Reading an Interface One Mutation at a Time: A Minibinder Against a Peptidyl-Prolyl Isomerase

The surface covered by this binder is a mostly nonpolar hollow with a few charged and polar groups around it. Aromatic and aliphatic side chains form its floor, exposed backbone from nearby loops offers hydrogen-bonding partners at its edge, and a greasy stretch near the start of the target chain lies to one side. The target is a peptidyl-prolyl cis-trans isomerase from Methylococcales, a member of a class of enzymes that speed the rotation of peptide bonds preceding proline. The binder is a minibinder of 80 residues. Structures and changes in binding alike were computed, not measured, so whether any of these designs binds in reality is unknown.

Target sequence: MKLTQKLTSFLKILFLGITMSSSANATTADENKTAGATFLAENGKKTGIVTTASGLQYEVLTQGKGAKHPSATDSVEVNYAGTTLDGKEFDSSYKRGESISFPLNGVIKGWTEGVQLMTEGAKYRFYIPSELAYGERGAGPDIAANAALIFDVELIKIK

Starting binder sequence: MEEIFLIIYNPETGELEIFEISEEKAEIILEILEENAESATIGPYQYEDEDGNIYDPEFVFRLPDGIQVVLAINPRKVRR

Modelled complex:
Amino acid sequence: MKLTQKLTSFLKILFLGITMSSSANATTADENKTAGATFLAENGKKTGIVTTASGLQYEVLTQGKGAKHPSATDSVEVNYAGTTLDGKEFDSSYKRGESISFPLNGVIKGWTEGVQLMTEGAKYRFYIPSELAYGERGAGPDIAANAALIFDVELIKIK
Amino acid sequence: MEEIFLIIYNPETGELEIFEISEEKAEIILEILEENAESATIGPYQYEDEDGNIYDPEFVFRLPDGIQVVLAINPRKVRR
Repeated sequence: MKLTQKLTSFLKILFLGITMSSSANATTADENKTAGATFLAENGKKTGIVTTASGLQYEVLTQGKGAKHPSATDSVEVNYAGTTLDGKEFDSSYKRGESISFPLNGVIKGWTEGVQLMTEGAKYRFYIPSELAYGERGAGPDIAANAALIFDVELIKIK
Repeated sequence: MEEIFLIIYNPETGELEIFEISEEKAEIILEILEENAESATIGPYQYEDEDGNIYDPEFVFRLPDGIQVVLAINPRKVRR
């Protein structure tokens, strides 16, 4: 029955999203964009935060001991946690109790760029502008339009 | 008006296949996936085709063999 509710919710998102003309949703998307820009502007001033040319920001939580960086065509085994700007966690490999692998050419652009900065054993916190994440579309039920995201990523292995 | 896509990804080979499907087929496919696959995290997944269109996932399913089946809607062009 849970997947039946997911199907119903997917169809509601599909049909309501198609016909959605609610000014509340448009206002929320604009508010998210402004909140993200404001947050990143202030966050980028903090000691220890690096802003790359793309606008990605990151903080080194644990320095890696490996010698190599992954390339955009590698898969990486990681632990990670994702949160919205208000600190609510929407995803965590730690809570699932197992690491997971991702191809770096099959993830959001902030991850593709950011994880290539790491070496094995590193843990970074990424502050990802929505343009390097899911943009105006968002993703699934938890990531709204124009949402900036925070990801903690622990690089376990370059595959 | 909605464009619905089925994405099949093999993480062992890196092979990615993208199919536009009807709403009716999406319903049937979701019912089959509900019976035969585990819902997986959306994670940081995002998919790009050869033309630069970006597909953001709505659902990610994992088959027992590790193959991923993804449903996405309304792909977007890469912004300048």

In the starting model, the binder's loop from T41 to Q46 filled the hollow. P44 sat against the target's F102, V107 and W111, while T41 hydrogen-bonded to the target's D91. Next to this loop, the binder's strand from D56 to F59 ran past the target's Y134, R137 and G140. The binder's first helix rested L30 and E27 on the target's L7, F10 and L11. This starting design was the first template, and each design below was compared with the best one so far.

The first design carried two mutations, Q to M at position 46 and F to M at position 61. Q46 used its side chain to hydrogen-bond to the backbone of the target's A133, its own backbone paired with that of G106, and it packed on V107 and I108. F61 had no steady contact with the target. The pair was predicted to weaken binding severely, and the template stayed as it was. The model gave no dependable placement for the new side chains. Methionine cannot replace glutamine's side-chain hydrogen bond, which may have contributed, but the two mutations were not separated.

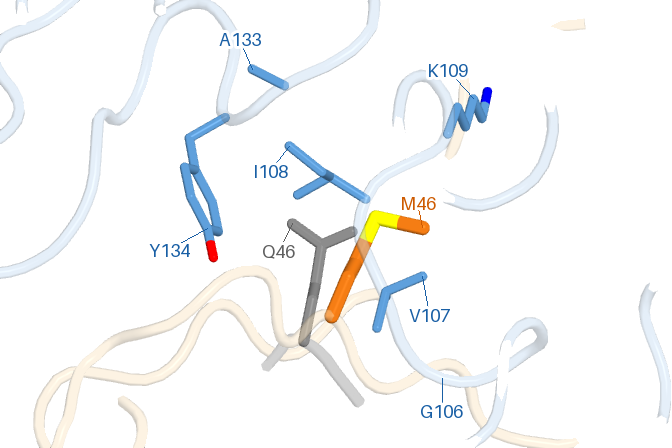
Close-up of Q46M, with the old side chain gray, the new one orange and the target's G106, V107, I108, A133 and Y134 among the residues in blue. Only one of the repeated predictions is pictured each time, with dashes for its possible hydrogen bonds; some don't hold up in repeat predictions, and the text doesn't count them.

The next design combined Y to F at position 45 with P to V at position 57. Y45 packed on the target's F102 and its backbone hydrogen-bonded to Y134; the backbone of P57 paired with that of G140. Computed binding went down sharply, so neither mutation was kept. No trustworthy interface was modelled, and the contacts cannot say which change did the harm.

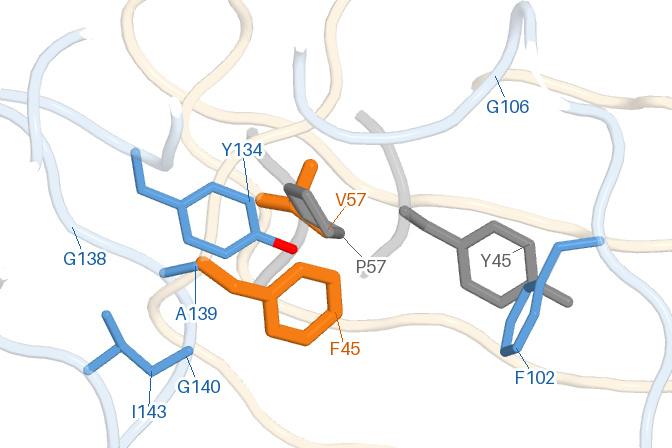
Close-up of Y45F and P57V, laid onto the earlier design's pose, near the target's F102, Y134 and G140.

Another design joined E to D at position 34 with I to F at position 42. E34, on the helix, only grazed the target's L3 and L7, while I42 packed on A139. The design came out behind in the prediction, by a plain margin, and the template was retained. F42 reached F90, Y134, A139 and I143, and its backbone hydrogen-bonded to D91, but the binder shifted. Y9 left P103, and the salt bridges from E48 to K109 and from E58 to R137 disappeared. The larger ring may have gained its contacts at the expense of those elsewhere, though E34D was present too.

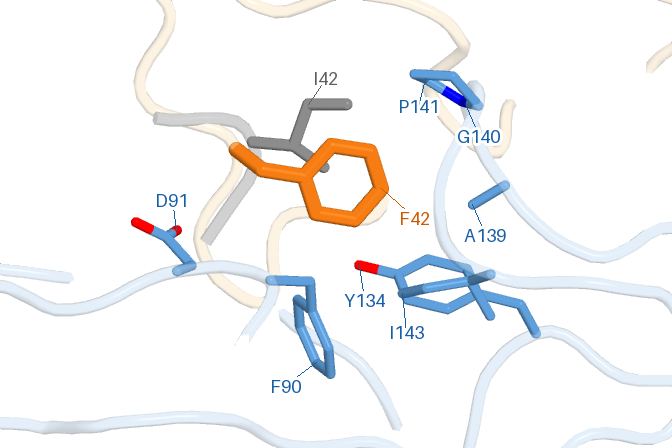
Close-up of I42F, with the target's F90, D91, Y134, A139 and I143 among the residues drawn.

A single mutation then changed E to Q at position 27, a helix residue that packed on the target's L11. Predicted affinity was essentially unchanged, and the mutation was not carried forward. Q27 still packed on L11, which suggests that the negative charge contributed little at this spot.

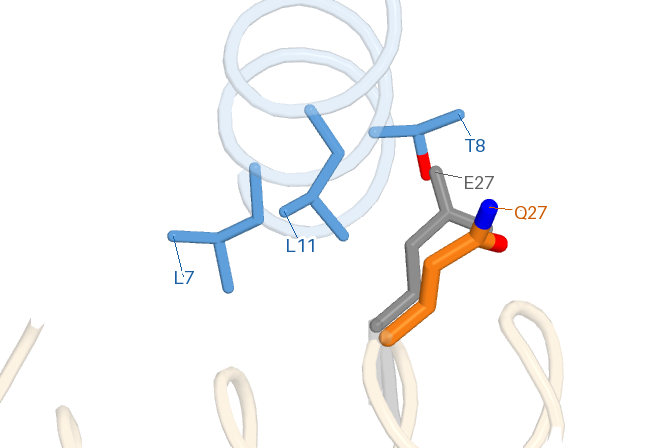
Close-up of E27Q beside the target's L7, T8 and L11.

At position 43, G was changed to S. The glycine had no side chain to offer; its backbone hydrogen-bonded to the target's Y134. The mutation underperformed in silico by a wide margin, and G43 remained in the template. The model did not settle on a reliable pose. Serine is small but still larger than glycine, so the loop may have lacked space for any added side chain.

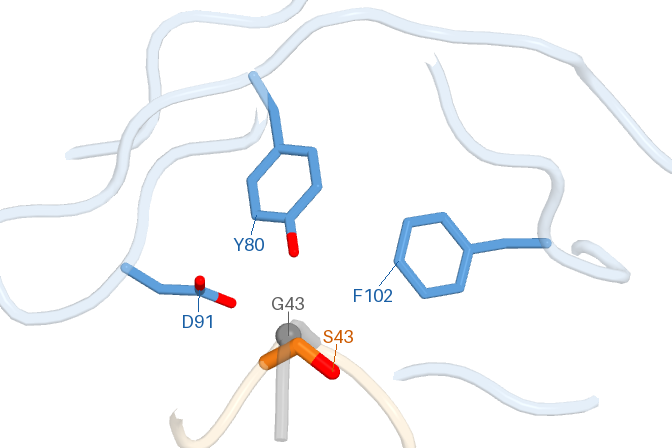
Close-up of G43S near the target's Y80, D91 and F102.

The next mutation was D to N at position 56, on the strand beside the loop. D56 packed on the target's Y134 and R137. This design was predicted to strengthen binding greatly, and N56 became part of the template. The new side chain hydrogen-bonded to the backbones of Y134 and G138 and packed on Y134 and A139. The backbone of N74 also gained a hydrogen bond to R137, while E58 lost its salt bridge to that residue and Q46 its contact with V107. An uncharged amide probably suits this stretch of target backbone better than a negative carboxylate.

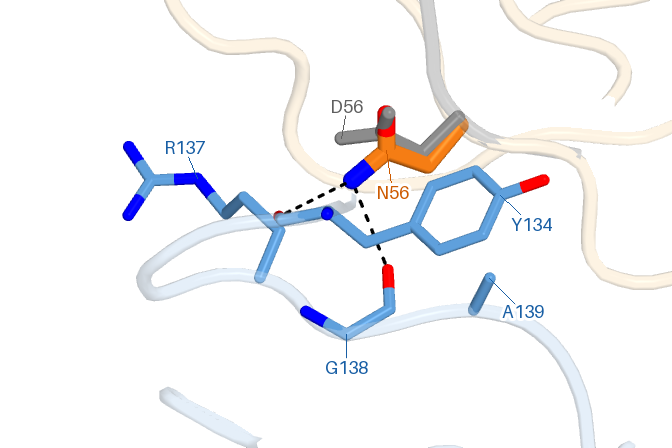
Close-up of D56N with the target's Y134, R137, G138 and A139.

With N56 in place, Y to F at position 45 was tried alone. Y45 still packed on the target's F102, with its backbone hydrogen-bonded to Y134. Predicted affinity fell by a plain margin, leaving the tyrosine in the template. F45 kept the backbone bond but no longer packed on F102. As the pose shifted, T41 lost R96 and the backbone of P44 lost Y134, though E12 gained a hydrogen bond to S101 and a salt bridge to K159. The weaker result may reflect the loosened fit around F102; phenylalanine is still aromatic, so ring character alone was evidently not enough.

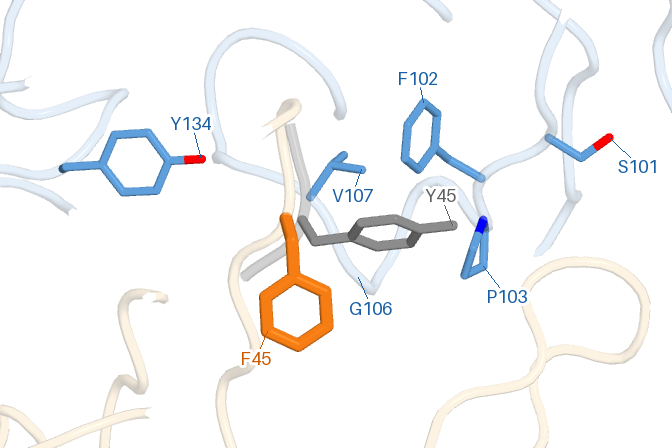
Close-up of Y45F with the target's F102, P103, V107 and Y134 among the residues drawn.

At position 58, E was shortened to D. In the current template, E58 made only slight contact with the target's G140 and P141. The design was predicted to bind about as well as the template, which was left unchanged. The side chain of D58 hydrogen-bonded to the backbone of G140 and packed on it, but the backbone of N74 lost R137. The gain and the loss may have offset each other.

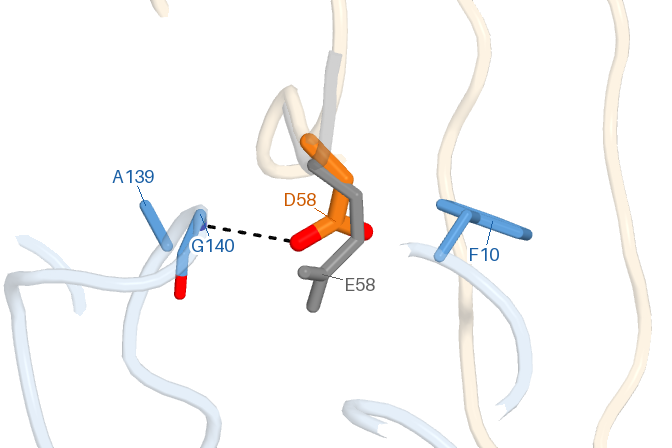
Close-up of E58D near the target's F10, A139 and G140.

Two mutations followed together, L to F at position 30 and I to T at position 73. L30 packed on the target's L7 and F10, whereas I73 had no steady contact. The combination was predicted to weaken binding greatly, and both were dropped. F30 packed on K6 and L7, and T73 made slight contact with L14 and R137. The binder shifted, costing T41 its contact with R96, P44 its backbone bond to Y134 and Q46 its bond to A133. Disruption of the central loop may explain the drop, but its source could be either mutation.

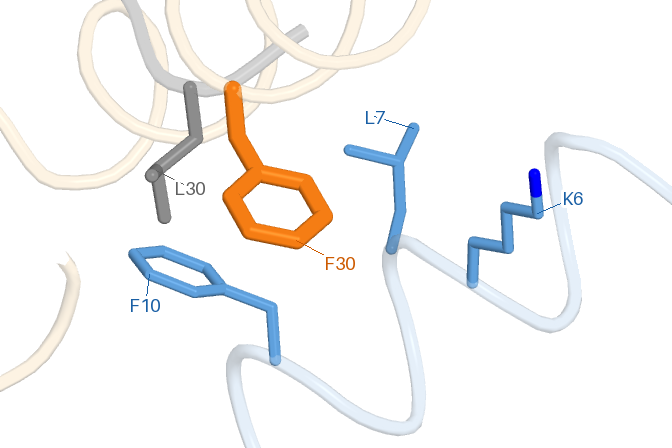
Close-up of L30F beside the target's K6, L7 and F10.

Position 45 was then changed from Y to W, again replacing a residue that packed on the target's F102 and bonded to Y134 through its backbone. Computed binding stayed level, and the template kept Y45. W45 preserved both contacts; I73 gained F10, while T41 lost R96. A large aromatic ring that still reached F102 appeared to be tolerated here.

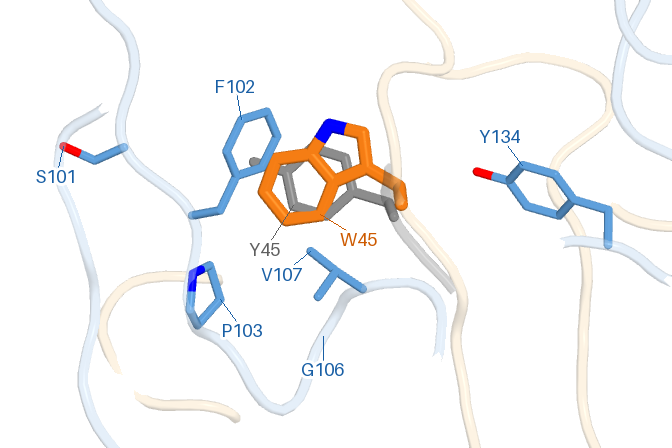
Close-up of Y45W with the target's F102, P103, V107 and Y134 among the residues drawn.

The next design paired Q to E at position 46 with P to R at position 57. Q46 hydrogen-bonded to the target's A133 backbone through its side chain and to G106 through its own backbone, and P57 made its backbone bond to G140. The pair came out far behind in the prediction, and neither entered the template. No dependable pose emerged. Both mutations introduced charge next to a backbone-rich surface, which may have been costly, but their effects cannot be divided.

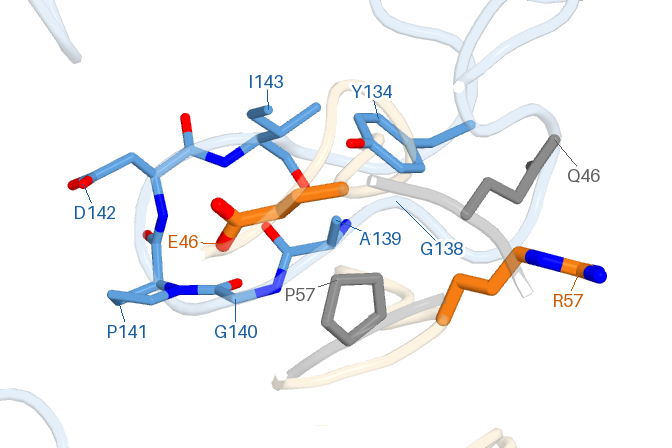
Close-up of Q46E and P57R, laid onto the earlier design's pose, near the target's Y134, G138, A139 and G140.

At position 44, P was replaced by E. The proline packed on the target's F102, V107 and W111, while its backbone bonded to I108 and Y134. Predicted affinity fell steeply, so P44 was retained. The interface could not be modelled with confidence, but a charged side chain is a poor match for such a nonpolar pocket.

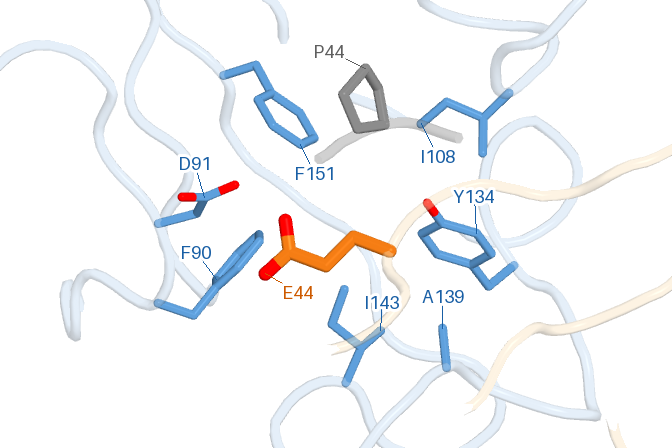
Close-up of P44E, laid onto the earlier design's pose, near the target's F90, D91, I108 and Y134.

Another design combined Q to I at position 46 with F to S at position 59. Q46 had the same bonds to the target's G106 and A133 and packed on I108; F59 packed on F10. The design underperformed in silico by a large margin, and the template did not change. I46 kept the backbone pairing with G106 and packed on V107, I108 and Y134, but lost the side-chain bond to A133. S59 no longer had a steady contact. Extra greasy contact at position 46 did not make up for these losses, although the two mutations remain entangled.

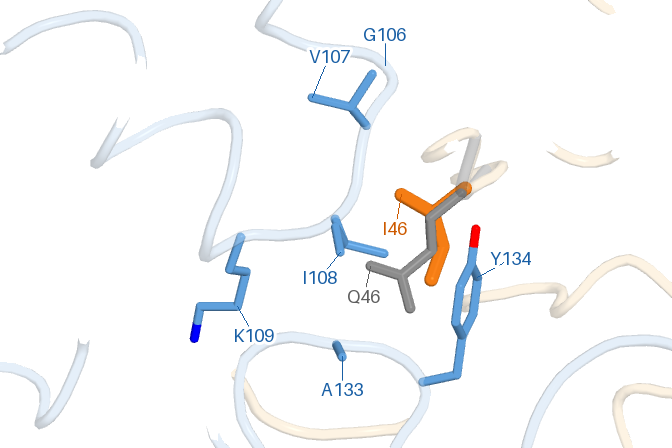
Close-up of Q46I with the target's G106, V107, I108, A133 and Y134 among the residues drawn.

L to W at position 30 was next combined with E to M at position 58. L30 packed on the target's L7 and F10, and E58 lightly touched G140 and P141. The pair outperformed the template in silico by a plain margin, and both mutations were carried forward. W30 had no steady contact with the target, while M58 packed on G140. Replacing a charged side chain with a nonpolar one may have helped at position 58, but neither mutation was tested alone.

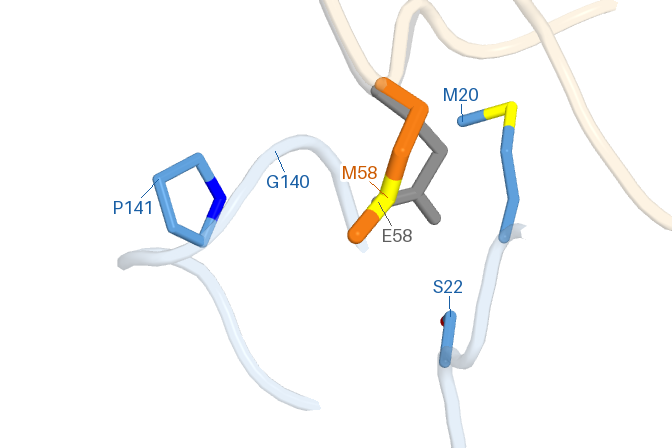
Close-up of E58M, with the old binder laid onto the new pose, near the target's M20, S22, G140 and P141.

The following design changed E to K at position 17 and Y to E at position 45. E17 had no steady contact, and Y45 still packed on the target's F102 with its backbone bonded to Y134. Binding was predicted to weaken greatly, and the template kept both original residues. E45 retained the two listed contacts, yet the pose moved and T41 lost its hydrogen bonds to Y80 and D91. A charge in place of an aromatic ring may have unsettled the loop, but E17K could also have contributed.

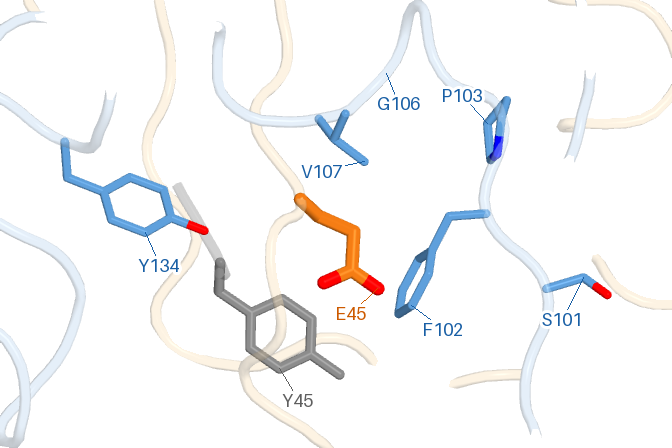
Close-up of Y45E with the target's F102, P103, V107 and Y134 among the residues drawn.

E to Q at position 27 was then tested again in the new template, where E27 had no steady contact with the target. Predicted affinity held steady, and E27 stayed. Q27 only brushed L11, consistent with a position where this change of charge matters little.

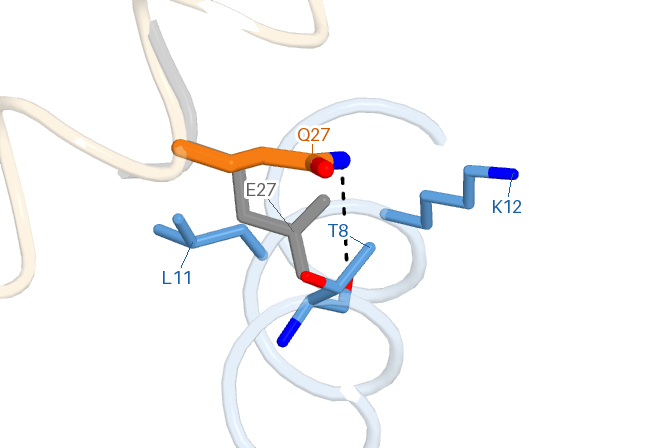
Close-up of E27Q, with the old binder laid onto the new pose, beside the target's T8, L11 and K12.

At position 41, T was changed to S. The threonine hydrogen-bonded to the target's Y80 and D91 and packed on R96. The design roughly matched the template in the prediction, and T41 was kept. S41 retained only the bond to D91, while the shifted pose brought S39 onto K6 and L71 onto F10. The hydroxyl shared by both residues may preserve what matters most here.

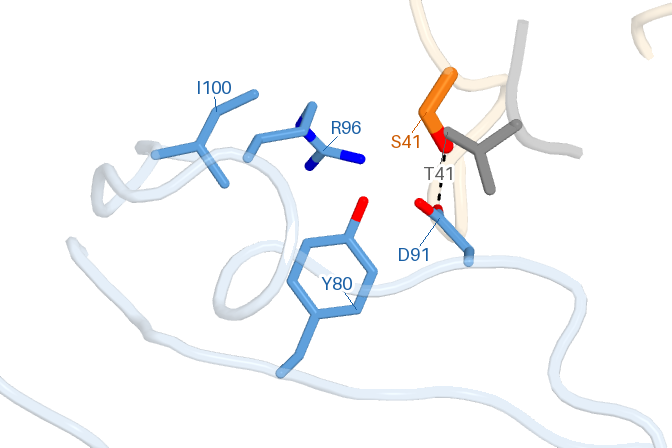
Close-up of T41S with the target's Y80, D91, R96 and I100.

Next, E was changed to K at position 34, a helix residue without steady contact in the template. The design was predicted to bind far more weakly, and E34 remained. K34 formed a hydrogen bond to the target's T4, but the binder shifted and T41 lost its bond to Y80. Reversing the charge may have disturbed the helix's placement, though the contacts do not fully explain so large a drop.

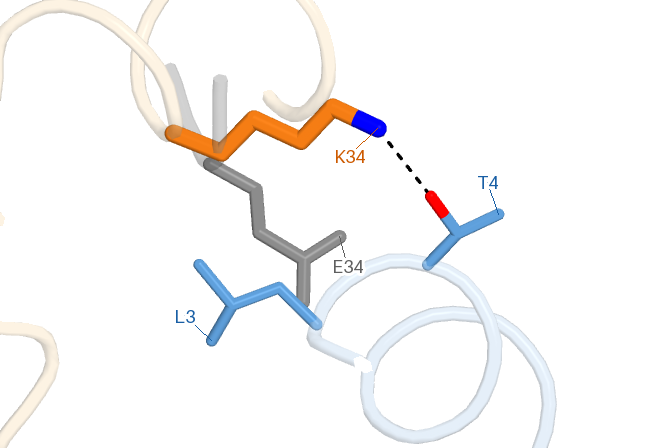
Close-up of E34K, with the old binder laid onto the new pose, beside the target's L3 and T4.

The best design overall was therefore the template carrying D56N, L30W and E58M, predicted to bind far better than the starting design.

Final binder sequence: MEEIFLIIYNPETGELEIFEISEEKAEIIWEILEENAESATIGPYQYEDEDGNIYNPMFVFRLPDGIQVVLAINPRKVRR

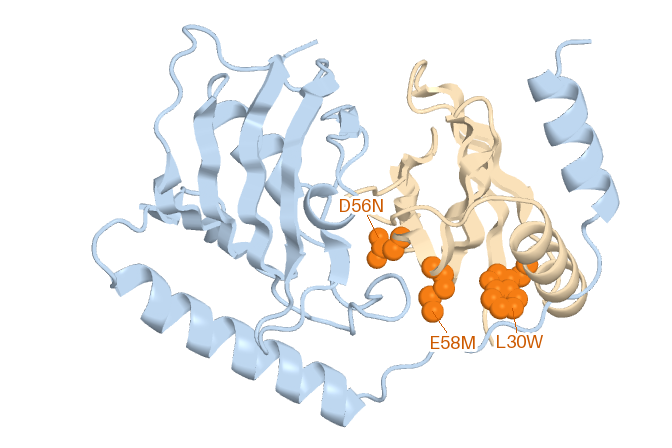
The whole final complex, with the target pale blue, the binder pale orange and the side chains that differ from the start shown as orange spheres.

The predictions favor a binder that fills this target's hollow with a compact loop and lines the edge with neutral, well-placed polar groups. At position 44, proline suits the pocket of F102, V107 and W111, and glutamate should be avoided. Position 43 favors glycine, since even serine was predicted to be very costly. Position 41 needs a small hydroxyl side chain to meet D91; threonine and serine scarcely differed. At position 45, tyrosine or tryptophan is favored over phenylalanine, and glutamate looks risky, though it was tried only alongside another mutation.

Glutamine remains the favored choice at position 46, where it bonds to the backbone of A133. Methionine, glutamate and isoleucine all appeared in much weaker designs, but always with a second mutation. Asparagine at position 56 has the clearest support, through its bonds to the backbones of Y134 and G138. Proline at 57 is worth keeping, with the same caution about paired changes. Methionine at 58 and tryptophan at 30 are favored as a pair, with their separate shares unknown. On the helix, position 27 accepts glutamate or glutamine, while lysine at position 34 is best avoided.